# A nanobody against a YybH family protein

The nanobody covers a mixed surface on a YybH family protein from Phyllobacteriaceae: a loop rich in charged residues, one face of a helix, and neighbouring strands that carry hydrophobic side chains.

Target sequence: MSTTALSDTDIDAIKTMMSDWTTALVNQDWSQWRSYWDEDAVLMPPDHKRIVGRAELVSFASASLGKINSFAFSDWTFDGFGDLAVVTNTIRIEVDGAAPEQPQAANDQMILVRKHADGNWLIHKVIFNGSAAA

Starting nanobody: QVQLQESGGGLVQAGGSLRLSCAASGTVIEYLTGGWYRQAPGKEREFVATISPTDRPRYADSVKGRFTISRDNAKNTVYLQMNSLKPEDTAVYYCAVYSTVFSSRGGLYAYWGQGTQVTVSS

Modelled complex:
């Protein structure tokens, strides 16, 4: 067997980190939000250039994501071994300025996370697509 | 606090040119779609041009070949070069910047400028 499934403890830790990460985003706590990323992490949003490193990630998020009122994940899958995991899920968000009649957006996301020597899981790479309705 | 400051409007003869500028503060336009819209008296605001974060422009059919949208991310500024102006281009021109990251339709989260008057005399 070339791949060992993540432990339940690892999966719970990743879910907790991702929940705290999105809570920090909703609160616009950029100091806390950036701390969940690797220093050299990469974000690849749809129809945007790659965003590299913590400083650029904060600059992008504060400019592009607006005030997010809620952020939720569903449809989780986990794969990985050792100190590396791939998470897939669906993002659903609500932002300021989105009227109730606006189409709900759902984005599929793939996240690469790494467990560091201190036992903490951090976000290493993120890619997400545009809305399926697009 | 996000602010957009348009400049470069004015009175010009038909066939002439103007360059509009939209300087942004309080945000980073590099990550946003920039756009120009216009409103003539008694008409609804209409799309003129947009430029995506990957520098892909789009134009209304009425301005294609005459207008060019561009941006300078170092100056945090969006531009509209307007050539071969016609009296029907007369309008208040509005700058907008917005995100399309979580929207398939654009414009869900937008900032608008105050507008600048462009008047094209025959």
């Amino acid at each position: 067997m070339s791949t060992t499934a993540l432990s339940d403890t690892d999966i719970d830790a990743i879910k907790t980190m991702m929940s705290d990460w999105t809570t920090a985003l909703v609160n616009q706590d950029w100091s806390q939000w950036r701390s969940y990323w690797d220093e050299d992490a990469v974000l690849m949003p749809p129809d945007h250039k790659r965003i590299v490193g913590r400083a650029e990630l904060v600059s992008f998020a504060s400019a592009s994501l607006g005030k997010i009122n809620s952020f939720a994940f569903s449809d989780w899958t986990f794969d990985g071994f050792g100190d590396l995991a791939v998470v897939t899920n669906t993002i659903r968000i609500e932002v300021d300025g989105a009227a109730p009649e606006q189409p709900q957006a759902a984005n599929d996301q793939m996240i690469l996370v790494r467990k560091h020597a201190d036992g903490n899981w951090l976000i290493h790479k993120v890619i997400f697509n545009g809305s399926a309705a697009a | 606090q996000v602010q957009l400051q348009e400049s470069g409007g004015g009175l010009v003869q038909a066939g002439g040119s103007l360059r509009l500028s939209c300087a942004a503060s309080g945000t980073v336009i590099e990550y946003l779609t920039g756009g120009w819209y216009r409103q003539a008296p008694g008409k609804e605001r209409e799309f003129v041009a947009t430029i995506s974060p990957t520098d892909r422009p789009r134009y209304a059919d009425s301005v294609k070949g005459r207008f060019t949208i561009s941006r300078d991310n170092a100056k945090n500024t969006v531009y509209l070069q307007m050539n071969s102006l016609k009296p029907e281009d007369t309008a208040v021109y509005y700058c907008a910047v917005y995100s399309t990251v979580f929207s398939s339709r654009g414009g869900l989260y937008a900032y608008w400028g105050q507008g600048t008057q462009v008047t094209v005399s025959s």

Nothing here is measured: the structures are predicted, and every binding outcome is inferred from them. Numbering runs sequentially along each chain, without an antibody scheme. All mutations are in the nanobody, and each step is compared with the current lead, the best design so far.

## Step 1: T100P, F102W, R105N

Together, T100P, F102W and R105N in CDR3 are predicted to impair binding. In the starting design, F102 rests against target L65, I93 and F128, while T100 and R105 have no stable partners. The variant cannot be placed reliably. Tryptophan may be too bulky, or proline may distort the loop.

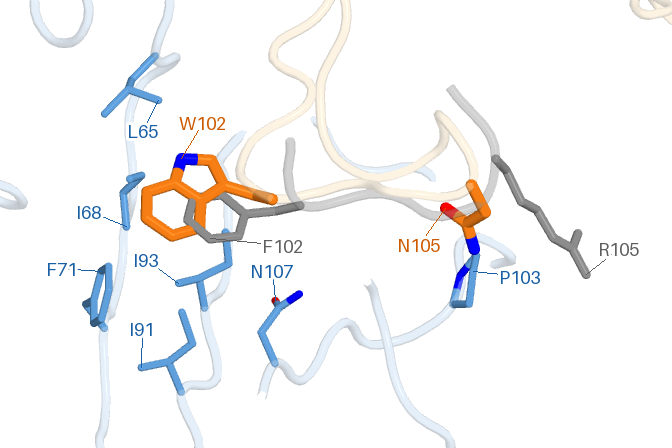
F102W and R105N near target L65, I93 and N107, with old side chains gray, new ones orange and target residues blue. Each close-up shows one of several predicted models, with close polar atoms joined by dashes; the description keeps to bonds found in a majority of the models.

## Step 2: G107P, L108I, Y109L

With G107P, L108I and Y109L, the nanobody is predicted to bind better and becomes the current lead. L108 only grazed the target, whereas I108 settles against hydrophobic target L65 and V95. L109 keeps the contact with target G66 and adds S64. P107 has no steady partner but may stiffen CDR3. Elsewhere, nanobody S104 gains a hydrogen bond to target S131, and nanobody Y31 loses one to target S64.

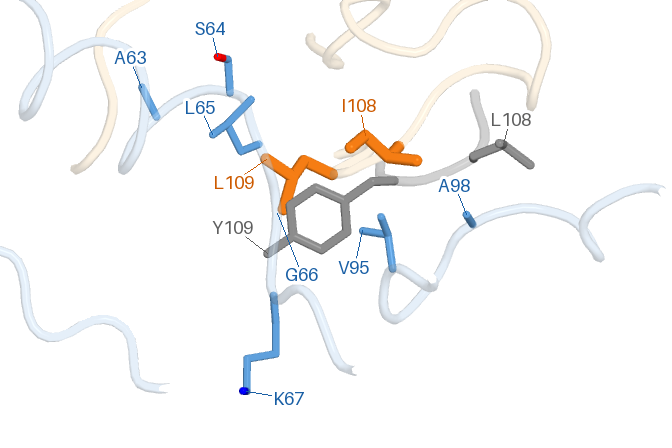
L108I and Y109L beside target S64, L65, G66 and V95.

## Step 3: T100L, F102V, L109T

The combination T100L, F102V and L109T is predicted to bind far worse. No dependable binding mode emerges. Valine probably cannot fill the space F102 occupied, and threonine may weaken the contact with target S64 and G66, but the effects cannot be separated.

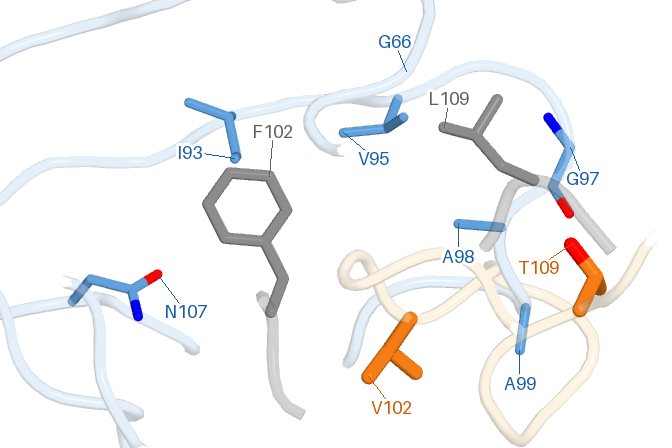
F102V and L109T, laid onto the earlier pose, near target G66, I93 and V95.

## Step 4: V28Q, V101Q, S104D

V28Q, V101Q and S104D are predicted to impair binding severely. In the current lead, V101 sits against target H48, F60, L65 and F128, S104 bonds to the backbone of target S131, and V28 is peripheral. The variant's placement is uncertain, but polar glutamine seems ill suited to the largely hydrophobic surroundings of V101.

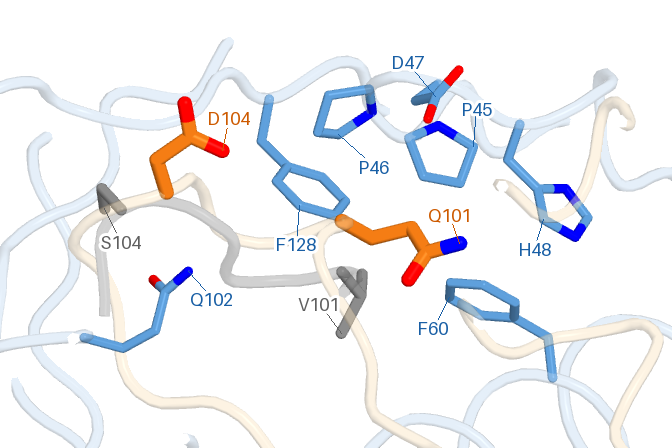
V101Q and S104D with target D47, H48, F60 and F128.

## Step 5: G106R

G106R alone is predicted to improve binding and is carried forward. Glycine made no stable contact, and arginine only brushes target P103 and A105. The benefit may be indirect: nanobody F102 gains a backbone hydrogen bond to target N107 as S104 loses its bond to target S131, suggesting that CDR3 shifts.

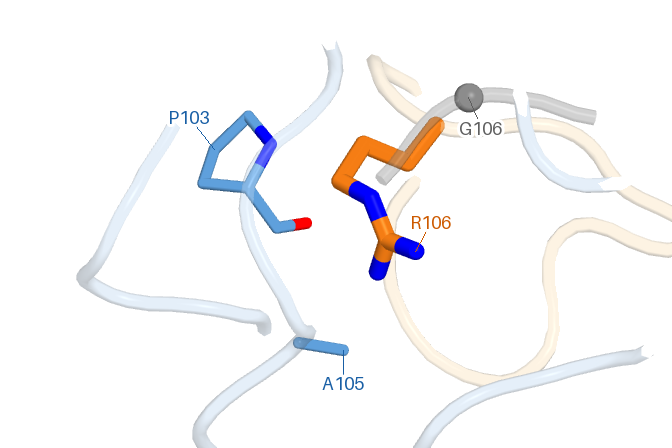
G106R next to target P103 and A105.

## Step 6: T54I

T54I, in CDR2, leaves predicted binding about the same and is not kept. Isoleucine retains threonine's contacts with target D47 and H48 but gives up its hydrogen bond to D47, so that bond appears dispensable.

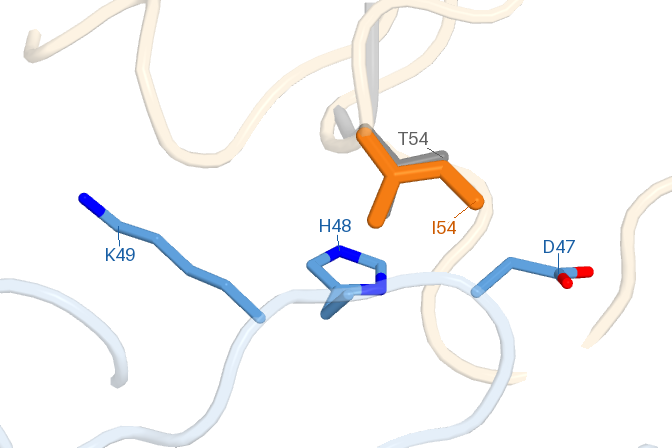
T54I beside target D47, H48 and K49.

## Step 7: T54F

At the same position, T54F is predicted to impair binding. Phenylalanine touches target D47, H48 and now K49. It loses the hydrogen bond too, but isoleucine tolerated that loss, so the likelier problem is a large, rigid ring against this polar loop.

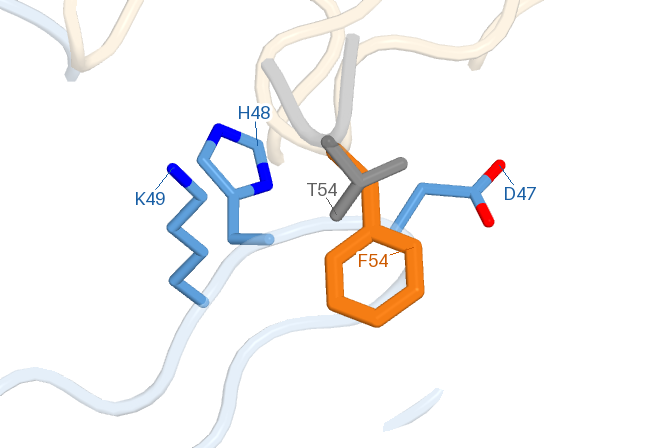
T54F beside target D47, H48 and K49.

## Step 8: T33S, S52N, S103N

Predicted binding hardly changes with T33S, S52N and S103N, and the current lead stands. Nanobody position 33 still has no steady partner, and position 52 still grazes target D47. N103 makes fuller contact with target S131, a gain perhaps offset by nanobody T54 losing its bond to target D47.

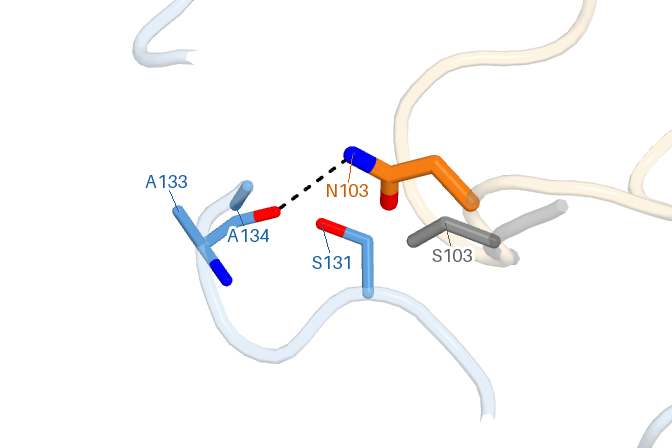
S103N near target S131, A133 and A134.

## Step 9: Y31L, S99K, R105M

The variant carrying Y31L, S99K and R105M is predicted to bind far worse. In the current lead, Y31 of CDR1 lies across target I51, E56, S59 and F60, and S99 hydrogen-bonds to the backbone of target S64. Leucine lacks the broad ring and lysine may not fit where serine did, either of which could explain why the variant finds no convincing pose.

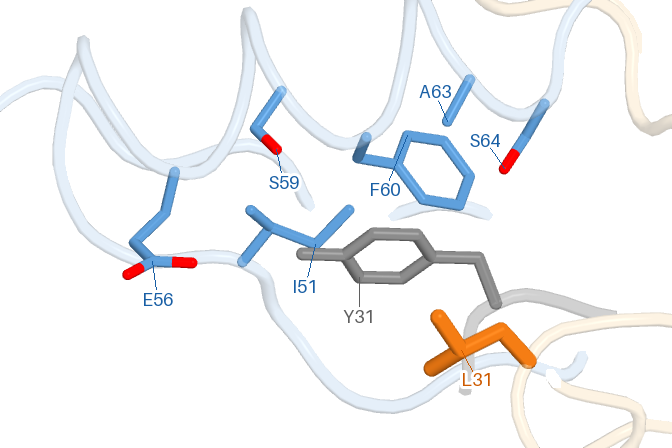
Y31L with target I51, E56, S59 and F60.

## Step 10: S52N, T54I, A110E

S52N, T54I and A110E are predicted to improve binding, and all three are kept. N52 grazes target D47, I54 rests on target D47 and H48 without the hydrogen bond, and position 110 still has no stable contact. Nanobody R106 now reaches target E101. Only A110E is previously untried, but it is not tested alone, and the contacts do not clearly explain the gain.

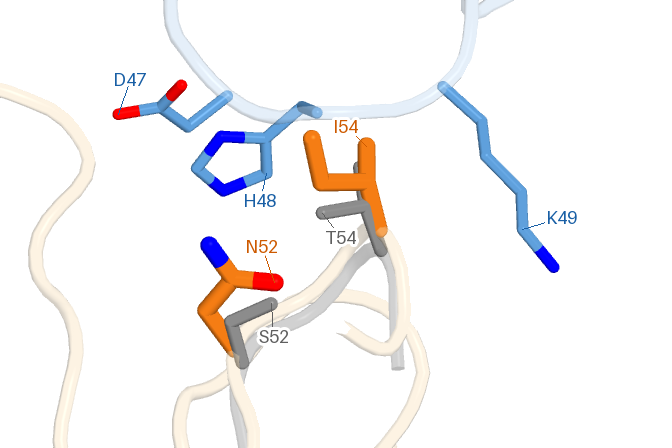
T54I and S52N near target D47, H48 and K49.

## Step 11: E30K

The charge reversal E30K has essentially no effect on predicted binding and is left behind. Glutamate sat near the like-charged target E56, and lysine forms a salt bridge with it, while nanobody R106 loses its contact with target E101. Surface salt bridges often add little because water competes for both charges, which may apply here.

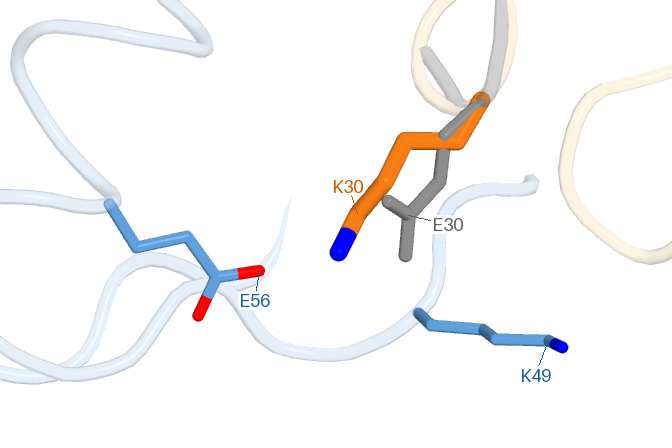
E30K with target K49 and E56.

## Step 12: T100L, S103N

Adding T100L and S103N gives a design predicted to bind better, which becomes the current lead. Where serine only brushed target S131, N103 lies against it and hydrogen-bonds to the backbone of target Q104, A133 and A134. Its amide suits this role, being both donor and acceptor.

Nanobody I54, V101 and F102 gain contacts with target K49, P45 and F71 respectively, though V101 leaves target L65 and R106 leaves target E101. L100 has no steady partner, but it may help shape the loop, since N103 made none of these bonds in step 8.

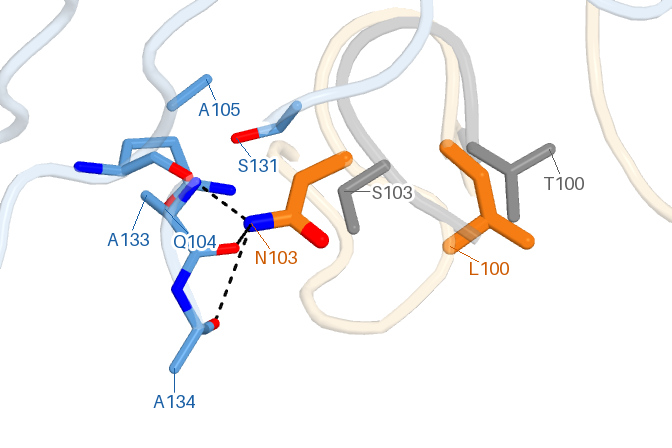
S103N and T100L near target Q104, S131, A133 and A134.

## Step 13: F102H, R105K, R106F

F102H, R105K and R106F are predicted to impair binding. Histidine bonds to the backbone of target L65 but loses phenylalanine's contacts with target F71, F128 and N107, probably fitting this hydrophobic patch less well. Replacing the arginines also removes hydrogen bonds, from R105 to target A133 and from R106 to target P103 and Q104.

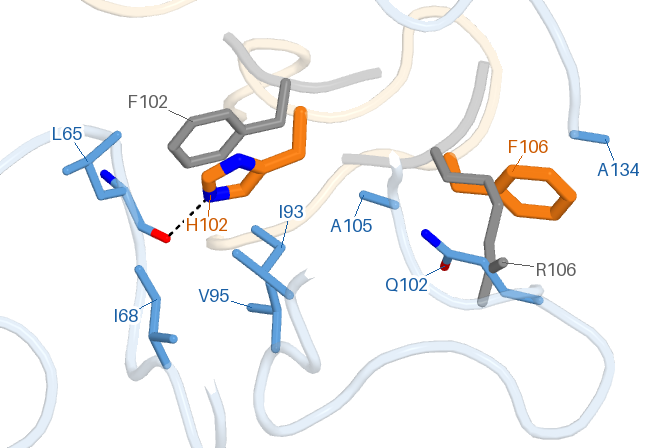
F102H and R106F with target L65, I93, V95 and Q102.

## Step 14: Y31K, I54K, S99Q

With Y31K, I54K and S99Q, the nanobody is predicted to bind far worse. Its position on the target becomes uncertain. Plausible costs include losing the ring against target I51 and F60, putting a positive charge beside target K49, and crowding target S64.

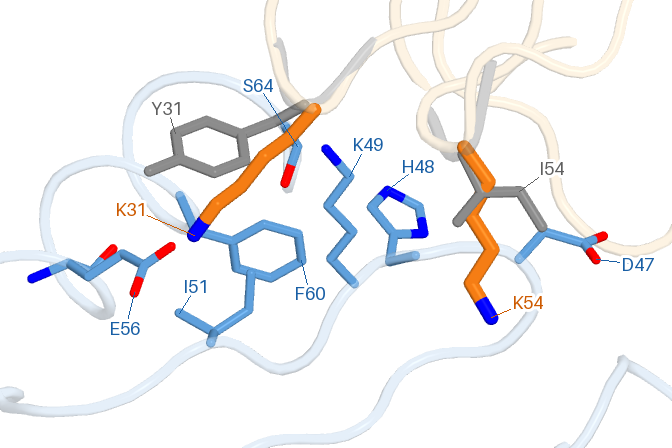
Y31K and I54K, laid onto the earlier pose, near target H48, K49, I51 and F60.

## Step 15: N103K, R106G, I108F

N103K, R106G and I108F are predicted to impair binding sharply. K103 trades asparagine's bonds to the target backbone for a salt bridge with target D47. G106 loses the bonds to target P103 and Q104, and F108 keeps target L65 and V95 but loses I68 and Q104. Nanobody F102 also parts from target F71 and N107. The salt bridge apparently cannot repay these losses.

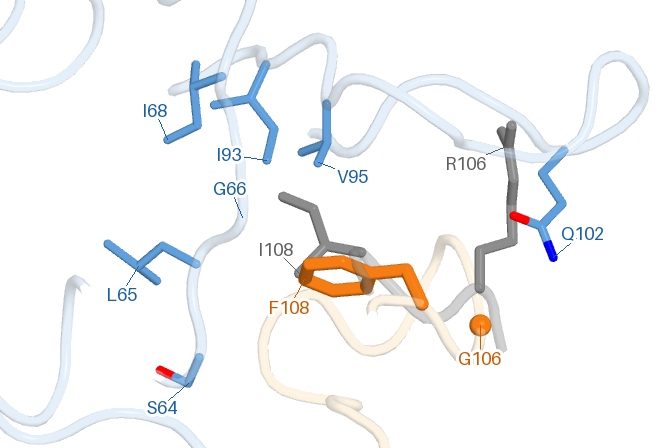
I108F and R106G with target L65, I68, V95 and Q102.

## Step 16: V28P, D55I, S99G

The V28P, D55I and S99G variant is predicted to bind far worse. It has no reliable pose. V28 and D55 only skimmed the target, whereas glycine removes the side chain that bonded to target S64. Altered loop shapes could also contribute.

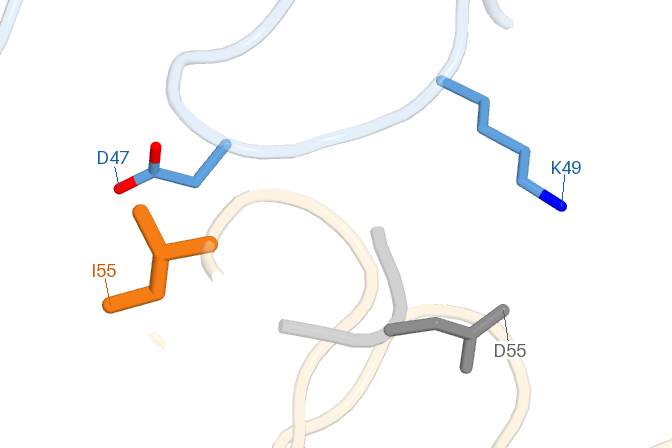
D55I, laid onto the earlier pose, beside target D47 and K49.

## Step 17: Y31S, P53Y, I108Q

Y31S, P53Y and I108Q are predicted to impair binding greatly. The variant cannot be positioned with confidence, and each mutation is a possible cause. Serine removes the ring against target F60, tyrosine adds bulk where proline met target H48, and glutamine brings a polar group to target L65, I68 and V95.

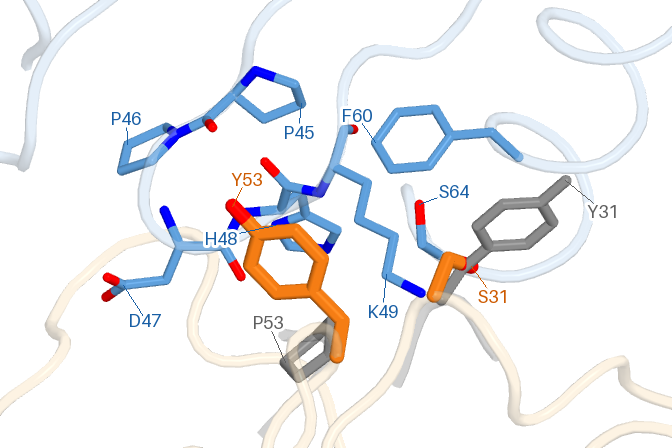
Y31S and P53Y, laid onto the earlier pose, near target D47, H48 and F60.

## The final design

The best design is the one from step 12, predicted to bind far better than the start and with a confidently modelled interface. It carries S52N, T54I, T100L, S103N, G106R, G107P, L108I, Y109L and A110E.

Final nanobody: QVQLQESGGGLVQAGGSLRLSCAASGTVIEYLTGGWYRQAPGKEREFVATINPIDRPRYADSVKGRFTISRDNAKNTVYLQMNSLKPEDTAVYYCAVYSLVFNSRRPILEYWGQGTQVTVSS

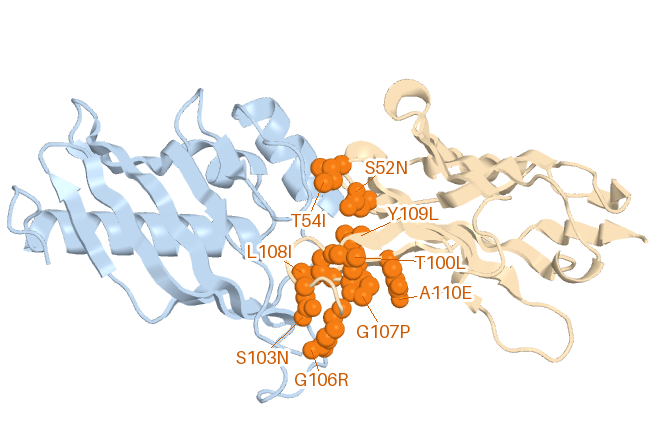
The final complex, with the target pale blue, the nanobody pale orange and side chains that differ from the start as orange spheres.

## What this target wants from a binder

The predictions favor a hydrophobic core supplied by CDR3: valine at 101 against target F60 and F128, phenylalanine at 102 among target L65, F71, I93 and F128, and aliphatic side chains at 108 and 109. Beside this core, they favor N103, R105 and R106, which hydrogen-bond to the target backbone. Nanobody Y31 provides an aromatic surface against the helix, and the small hydroxyl side chain of S99 reaches target S64. Most of these preferences are inferred from mutations made in groups.

The predictions argue against shrinking the core residues or making them polar, replacing nanobody Y31 or S99, and putting a large ring at position 54, where threonine and isoleucine both serve. A new salt bridge does not by itself promise better predicted binding.